# Fitting a nanobody to RaiA

A lone tyrosine marks the helical side of this site, which also takes in a short strand and an acidic loop. The target is the ribosome-associated translation inhibitor RaiA from a Candidatus Woesearchaeota archaeon. Every structure and every shift in binding described here is computed, not measured.

Target: MAKEIPDQEIIQFIGLKELEPMEQETVQRLTTENYTKIKRDLKNITSLKVHVKTYKKEGEQKKFSLHVQAIYPGGTIESNRSHDFELPRAIHKAFNDIKEQIHHKLHTDTNREKAYE

Starting nanobody: QVQLVESGGGLVQTGGSLRLSCAASGRISSNYLMGWFRQAPGKEREFVSSILWNTPLTFYANSVKGRFTISRDNAKNTVYLQMNSLKAEDTAVYYCAAVRVTESVRLEADGFDYWGQGTQVTVSS

The two are predicted to dock like this:
């Protein structure tokens, strides 16, 4: 079985070192809050990978990009197009994308009798 | 530097309850993961439950879900494990553990840096 995240890591953060301490805390807090919501609907989730990138051009505001992967035995659900100048909004966009994809999958899987915990 | 002291262990009958406490001394920041492990005679130390200090995100081993509840009191720097419906299989030394989360949240023992000395829980039939 091939895995993209080490078996022992329930949540993995990438790119935190480039963030200010308060931004790091924001990513950690909002990710763990959203993990709880994701697990209600994707009960067999094995790990969550959160990659934060920052972009700053001279004379412009810093911009945040989120790439989120939810890993489970059936595959990976990912969001890779969430951007915003405000970090909480970029995080919200990424996790809303993940949750919407999970809800769509649940409707399809309900027709196929898939519900895991 | 973090030091952990467990208390609340003891002897209890099957079906009974115990509440373990883990008092932390030293500076606990908002991103510490704290939890409980247990080790029965002849077995490896195994994960029981954990809680992330900066949010009420909790994790439980499947063998204890619905029976054990982890909680915290930030004012006292203390984490609790409420253990209900105890079974003989719950007999073990229970260890409190902590780690500052930087790059990941891990639930295995080698993901924790600080450990208490343990408190014995014995469930008799």
């Amino acid at each position: 079985m091939a895995k993209e995240i080490p078996d022992q890591e329930i949540i993995q953060f990438i790119g935190l070192k480039e963030l200010e301490p308060m931004e790091q805390e924001t990513v950690q807090r909002l990710t763990t809050e959203n993990y709880t919501k994701i697990k209600r609907d994707l009960k067999n989730i094995t790990s969550l990978k959160v990659h934060v990138k920052t972009y700053k051009k001279e004379g412009e505001q810093k911009k945040f990009s989120l790439h989120v992967q939810a890993i489970y035995p059936g595959g990976t659900i990912e969001s890779n197009r969430s951007h915003d100048f405000e970090l909480p909004r970029a995080i919200h966009k990424a996790f809303n994308d993940i949750k919407e994809q999970i809800h769509h999958k649940l409707h399809t899987d309900t027709n196929r009798e898939k519900a895991y915990e | 530097q973090v030091q952990l002291v467990e208390s609340g262990g003891g002897l209890v009958q099957t079906g009974g309850s115990l509440r373990l406490s883990c008092a932390a001394s030293g500076r606990i920041s908002s991103n510490y993961l704290m939890g409980w492990f247990r080790q029965a005679p002849g077995k490896e130390r195994e994960f029981v439950s954990s809680i992330l200090w900066n949010t009420p995100l909790t994790f439980y081993a499947n063998s204890v879900k619905g029976r054990f509840t982890i909680s915290r009191d930030n004012a006292k720097n203390t984490v609790y494990l409420q253990m209900n419906s105890l079974k003989a299989e719950d007999t073990a030394v229970y260890y409190c553990a902590a780690v500052r989360v930087t790059e990941s949240v891990r639930l295995e023992a080698d993901g924790f840096d600080y450990w208490g000395q343990g408190t014995q829980v014995t469930v008799s039939s």

Numbering is sequential along each chain, not by an antibody scheme. In the starting model, the binder's CDR3 pairs backbone to backbone with the target's strand at Ile10, Ile11 and Phe13, while CDR2 rests on the helix at Thr32 and Tyr35. Each round changes the binder, starting from the best design so far.

## Round 1

Would the Leu107 to Ala variant be preferred over the starting design?

Result: No, the starting design is predicted to bind better. Leu107, in CDR3, packs against the target's Ile10. With alanine the complex cannot be modelled confidently, perhaps because a methyl group is too short to cover that hydrophobic neighbour.

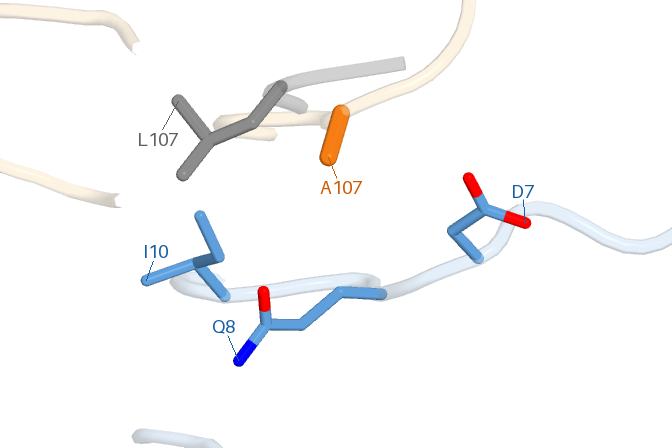
Leu107 to Ala near target Asp7, Gln8 and Ile10, with the old side chain gray, the new one orange and target residues blue. These views use one predicted model apiece and draw its polar contacts as dashes; the discussion ignores those that don't recur across predictions.

## Round 2

Only changes that improve predicted binding are kept. Does Leu107 to Ile qualify?

Result: It doesn't; predicted binding goes down. Leucine's contact with target Ile10 gives way to an uncertain pose. Isoleucine is the same size but branches nearer the backbone, so shape seems to matter.

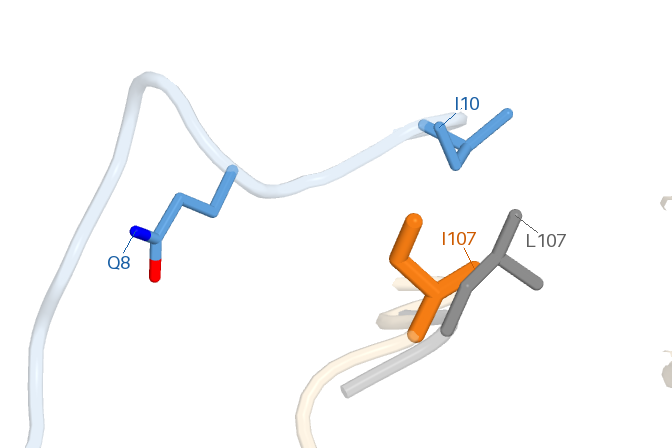
Leu107 to Ile beside target Gln8 and Ile10.

## Round 3

What is the predicted effect of Leu107 to Phe on binding?

Result: Negative. No reliable pose emerges. The ring is hydrophobic but may be too broad for leucine's place against target Ile10. Leu107 stays.

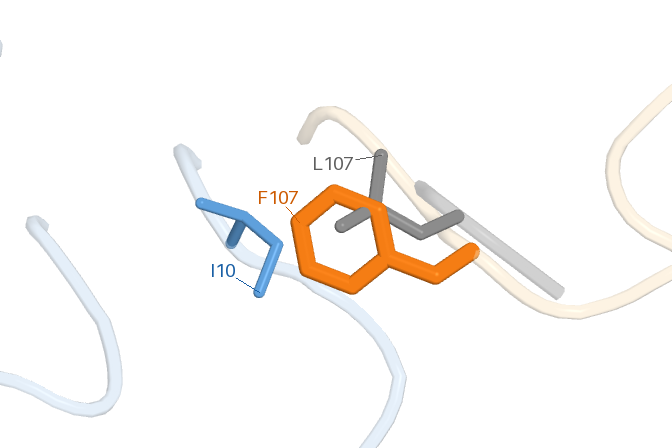
Leu107 to Phe beside target Ile10, overlaid on the earlier design's pose.

## Round 4

Would Asn31 to Ser, in CDR1, engage the target better than the best design so far?

Result: No, it is expected to bind less well. Asn31 only grazes the target's Gln28, yet serine leaves the pose in doubt. So faint a contact does not explain the loss.

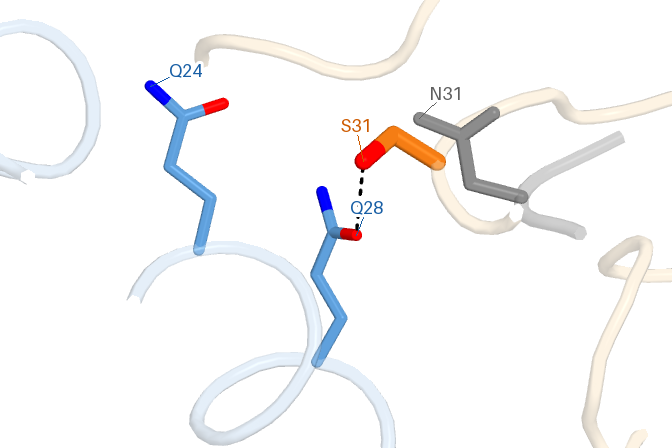
Asn31 to Ser near target Gln24 and Gln28.

## Round 5

Does Leu57 to Thr, in CDR2, qualify as an improvement?

Result: It qualifies; predicted binding goes up. Leucine packs on the target's Thr32, whereas threonine packs on Tyr35 and hydrogen-bonds to Thr36. Its methyl and hydroxyl appear to suit this partly polar helix face.

Elsewhere, binder Ser30 and Asn31 gain hydrogen bonds to target Glu25 and Gln28 respectively, and binder Thr55 settles against target Thr32. Thr57 is carried forward.

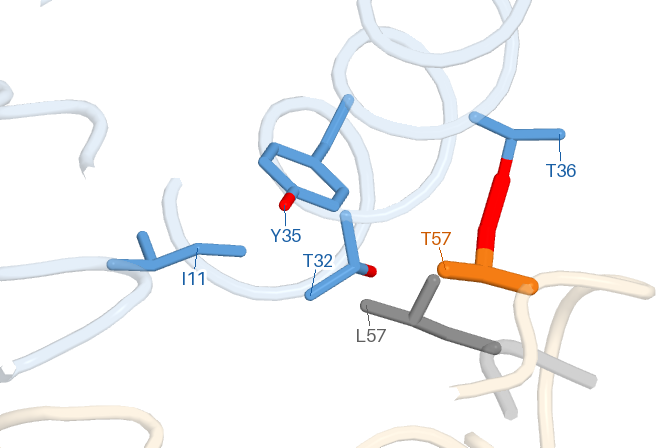
Leu57 to Thr among target Ile11, Thr32, Tyr35 and Thr36.

## Round 6

What is the predicted effect of Thr55 to Tyr together with Ser104 to Gly?

Result: Strongly negative. Thr55, in CDR2, packs on target Thr32 and hydrogen-bonds to Thr36, while Ser104, in CDR3, lies against target Glu9. The variant has no dependable pose. Tyrosine might crowd the helix and glycine might loosen the loop, but neither can be blamed individually.

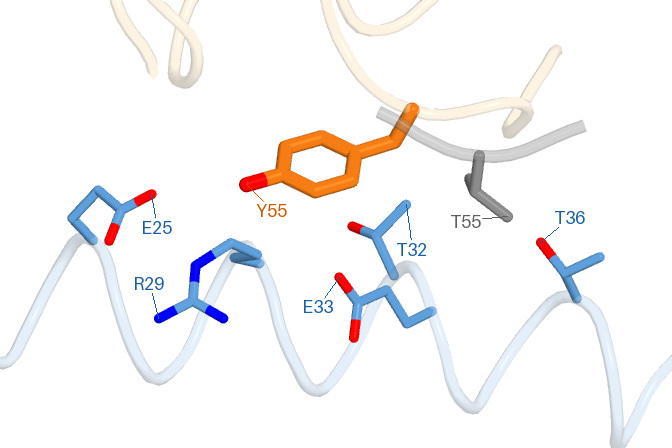
Thr55 to Tyr near target Arg29, Thr32, Glu33 and Thr36.

## Round 7

Would Val105 to Ala, in CDR3, be preferred over the best design so far?

Result: No, it is predicted to bind far worse. Val105 makes backbone hydrogen bonds with target Ile10 and Ile11 and packs on Ile11. Alanine yields no trustworthy pose. It has the same backbone groups, but offers less hydrophobic surface and favors strands less, which may undermine the pairing.

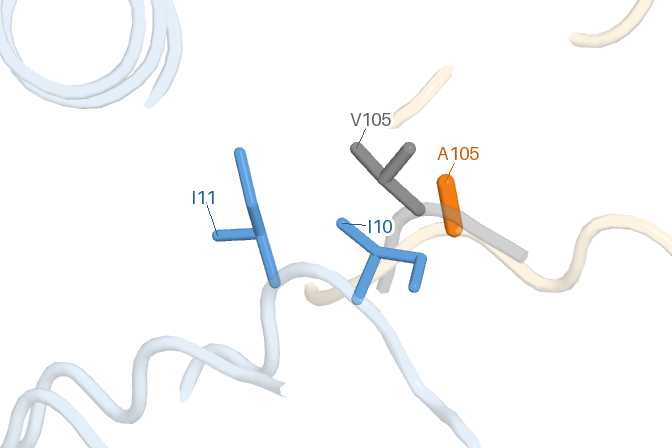
Val105 to Ala beside target Ile10 and Ile11, overlaid on the earlier design's pose.

## Round 8

Does Thr57 to Ser earn a place in the design?

Result: It doesn't; predicted binding falls sharply. Threonine packs on target Tyr35 and bonds to Thr36, but the serine variant cannot be placed with confidence. Serine keeps the hydroxyl, so the missing methyl probably supplies packing or holds that hydroxyl in position.

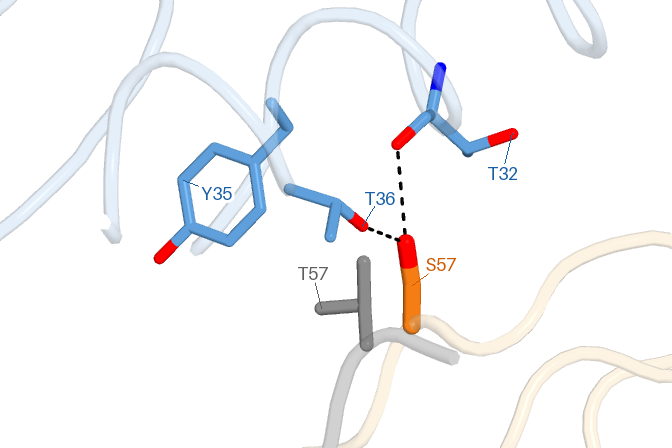
Thr57 to Ser beside target Thr32, Tyr35 and Thr36.

## Round 9

How does Asn31 to Lys affect predicted binding?

Result: Very negatively. Asn31 hydrogen-bonds to target Gln28 at this stage, and lysine leaves the complex poorly defined. The target's acidic Glu25 is nearby, but a long, flexible side chain may fit too badly to benefit.

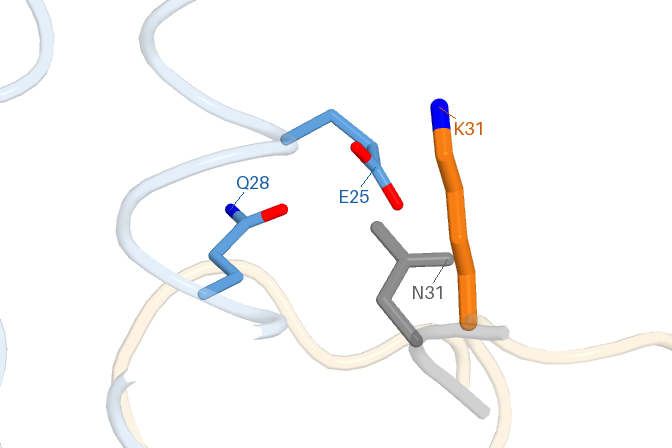
Asn31 to Lys near target Glu25 and Gln28, overlaid on the earlier design's pose.

## Round 10

Would the Val105 to Ile variant be preferred for engaging the target?

Result: Yes, it is predicted to bind better. Isoleucine keeps the backbone bonds to target Ile10 and Ile11 and the packing on Ile11. It retains valine's strand-friendly branching, and its extra carbon may fill the space better, though it gains no new partner.

The improvement comes even though binder Ser30 loses its bond to target Glu25, and binder Thr55 its contacts with target Thr32 and Thr36. Ile105 is kept.

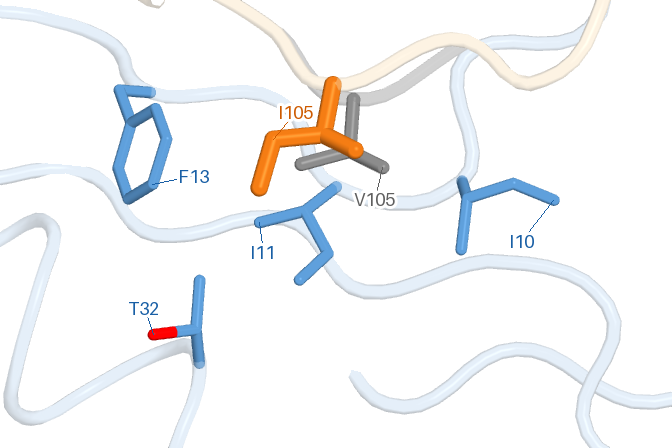
Val105 to Ile among target Ile10, Ile11, Phe13 and Thr32.

## Round 11

Does Asn31 to Tyr, combined with Thr57 to His, qualify as an improvement?

Result: It doesn't; computed binding drops steeply. In the best design so far, Asn31 just brushes target Gln28, while Thr57 packs on target Thr32 and hydrogen-bonds to its backbone. With both rings present, no convincing pose is found. Either could be too bulky, and this round cannot separate them.

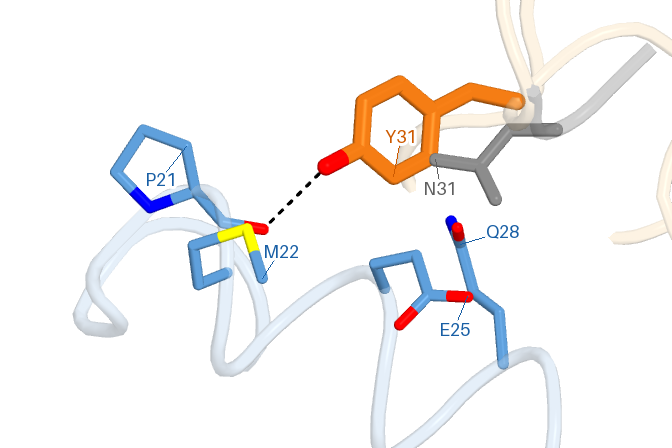
Asn31 to Tyr near target Pro21, Met22, Glu25 and Gln28.

## Round 12

What effect is Asn31 to Ile expected to have on binding?

Result: A strongly negative one. Asparagine's light touch on target Gln28 gives way to an unreliable pose. A wholly nonpolar side chain may be a poor match for the target's Glu25 and Gln28.

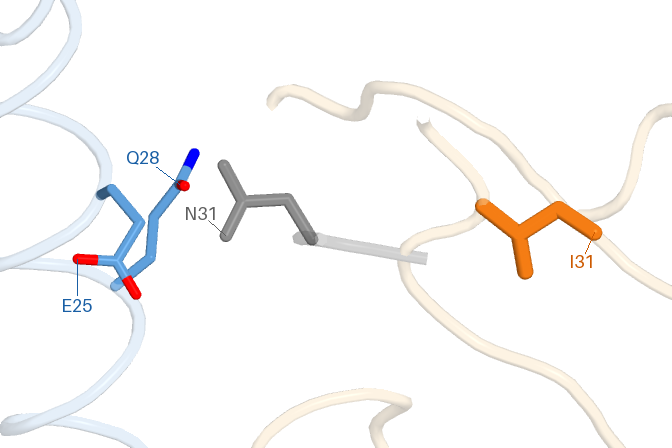
Asn31 to Ile near target Glu25 and Gln28, overlaid on the earlier design's pose.

## Round 13

Would Asn31 to Thr be preferred over the best design so far?

Result: Yes, it is modelled to bind better. Where asparagine hardly meets the helix, threonine packs on both target Glu25 and Gln28. It plausibly supplies the methyl that serine lacks while staying smaller and more polar than isoleucine. Thr31 joins the design.

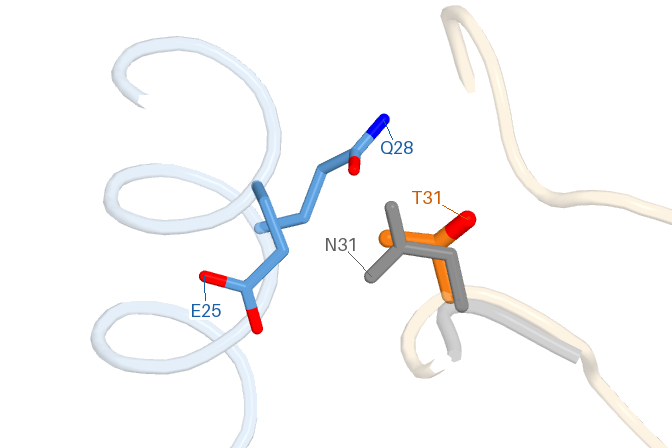
Asn31 to Thr beside target Glu25 and Gln28.

## Round 14

Does Thr57 to Tyr make the cut?

Result: It doesn't; predicted binding goes down by a wide margin. Tyrosine still packs on target Thr32 and adds packing and a hydrogen bond with Glu33, but gives up threonine's bonds to Thr36 and the Thr32 backbone. Binder Phe59 gains contact with target Thr32, while binder Thr55 loses contact with target Glu33. The new contacts apparently cannot replace threonine's close fit.

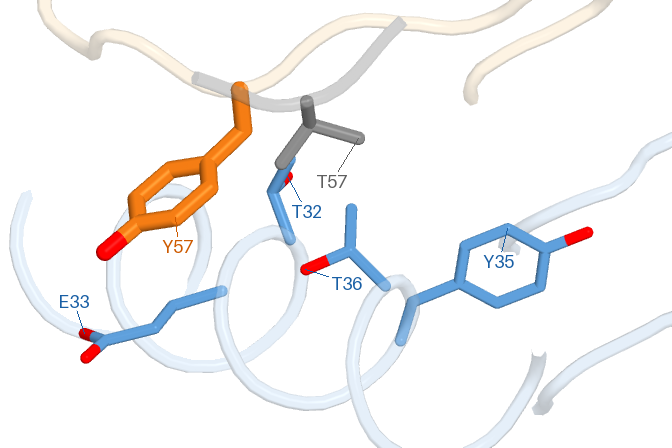
Thr57 to Tyr among target Thr32, Glu33, Tyr35 and Thr36.

## Round 15

What is the predicted effect of Leu52 to Val together with Val101 to Ile?

Result: Positive. In CDR2, Val52 packs on target Thr32 as leucine does. In CDR3, Ile101 keeps the hydrogen bond from its backbone to target Gln28 and now packs on that residue too. The added packing may help, but neither change is tested alone. Both are carried forward.

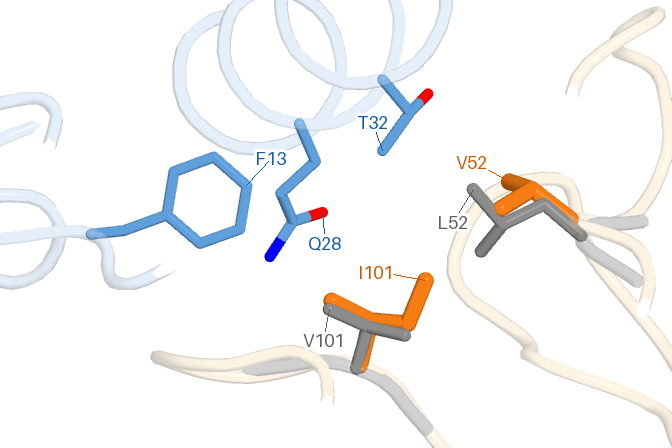
Val101 to Ile and Leu52 to Val near target Phe13, Gln28 and Thr32.

## Round 16

Would Thr57 to Leu be preferred over the best design so far?

Result: No, the threonine version is predicted to bind better. Leucine packs on target Thr32 and Tyr35 but cannot make threonine's hydrogen bond to the Thr32 backbone. As in round 5, the hydroxyl seems worth more than extra hydrophobic bulk.

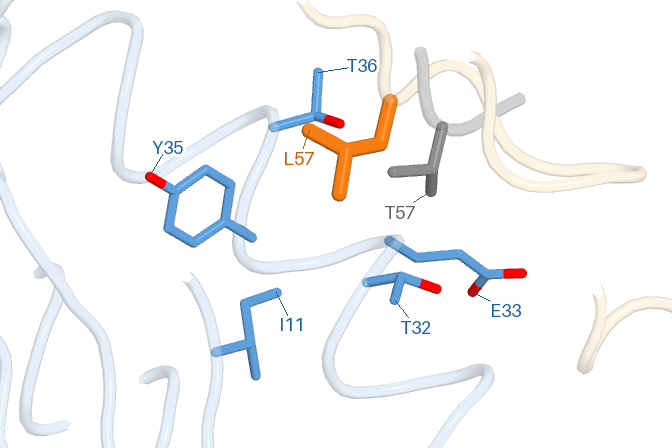
Thr57 to Leu among target Thr32, Glu33, Tyr35 and Thr36.

## What the target wants

The best design overall comes from round 15 and carries Thr31, Val52, Thr57, Ile101 and Ile105. It has a confidently modelled interface and is predicted to bind far better than the start.

Final nanobody: QVQLVESGGGLVQTGGSLRLSCAASGRISSTYLMGWFRQAPGKEREFVSSIVWNTPTTFYANSVKGRFTISRDNAKNTVYLQMNSLKAEDTAVYYCAAVRITESIRLEADGFDYWGQGTQVTVSS

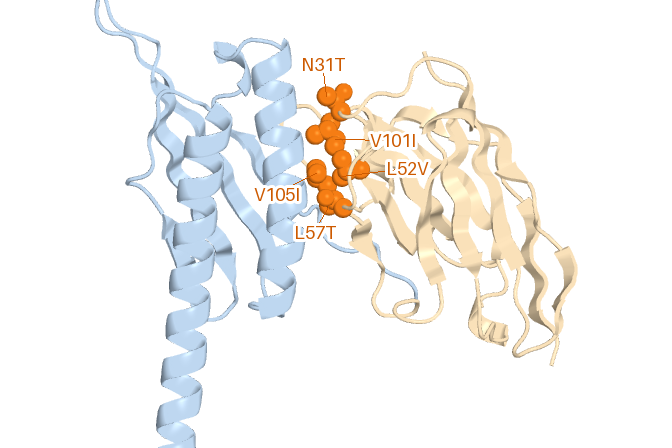
The whole final complex, with the target pale blue, the binder pale orange and side chains that differ from the start as orange spheres.

Along the target's strand, the predictions favor backbone pairing through binder Glu103 and Ile105, backed by well-fitted aliphatic side chains. Position 105 does best with isoleucine against target Ile11, and position 107 with leucine against target Ile10.

Along the helix, they favor small side chains that combine a methyl with a hydroxyl: binder Thr31 against target Glu25 and Gln28, and binder Thr57 against target Thr32. The binder's Val52 and Ile101, favored as a pair, pack on target Thr32 and Gln28, while its Phe59 covers target Tyr35.

The predictions argue against trimming positions 105 or 107 to alanine, reshaping Leu107, or putting serine or larger side chains in place of Thr31 or Thr57. Even a new hydrogen bond, like that from Tyr57, can come with weaker predicted binding.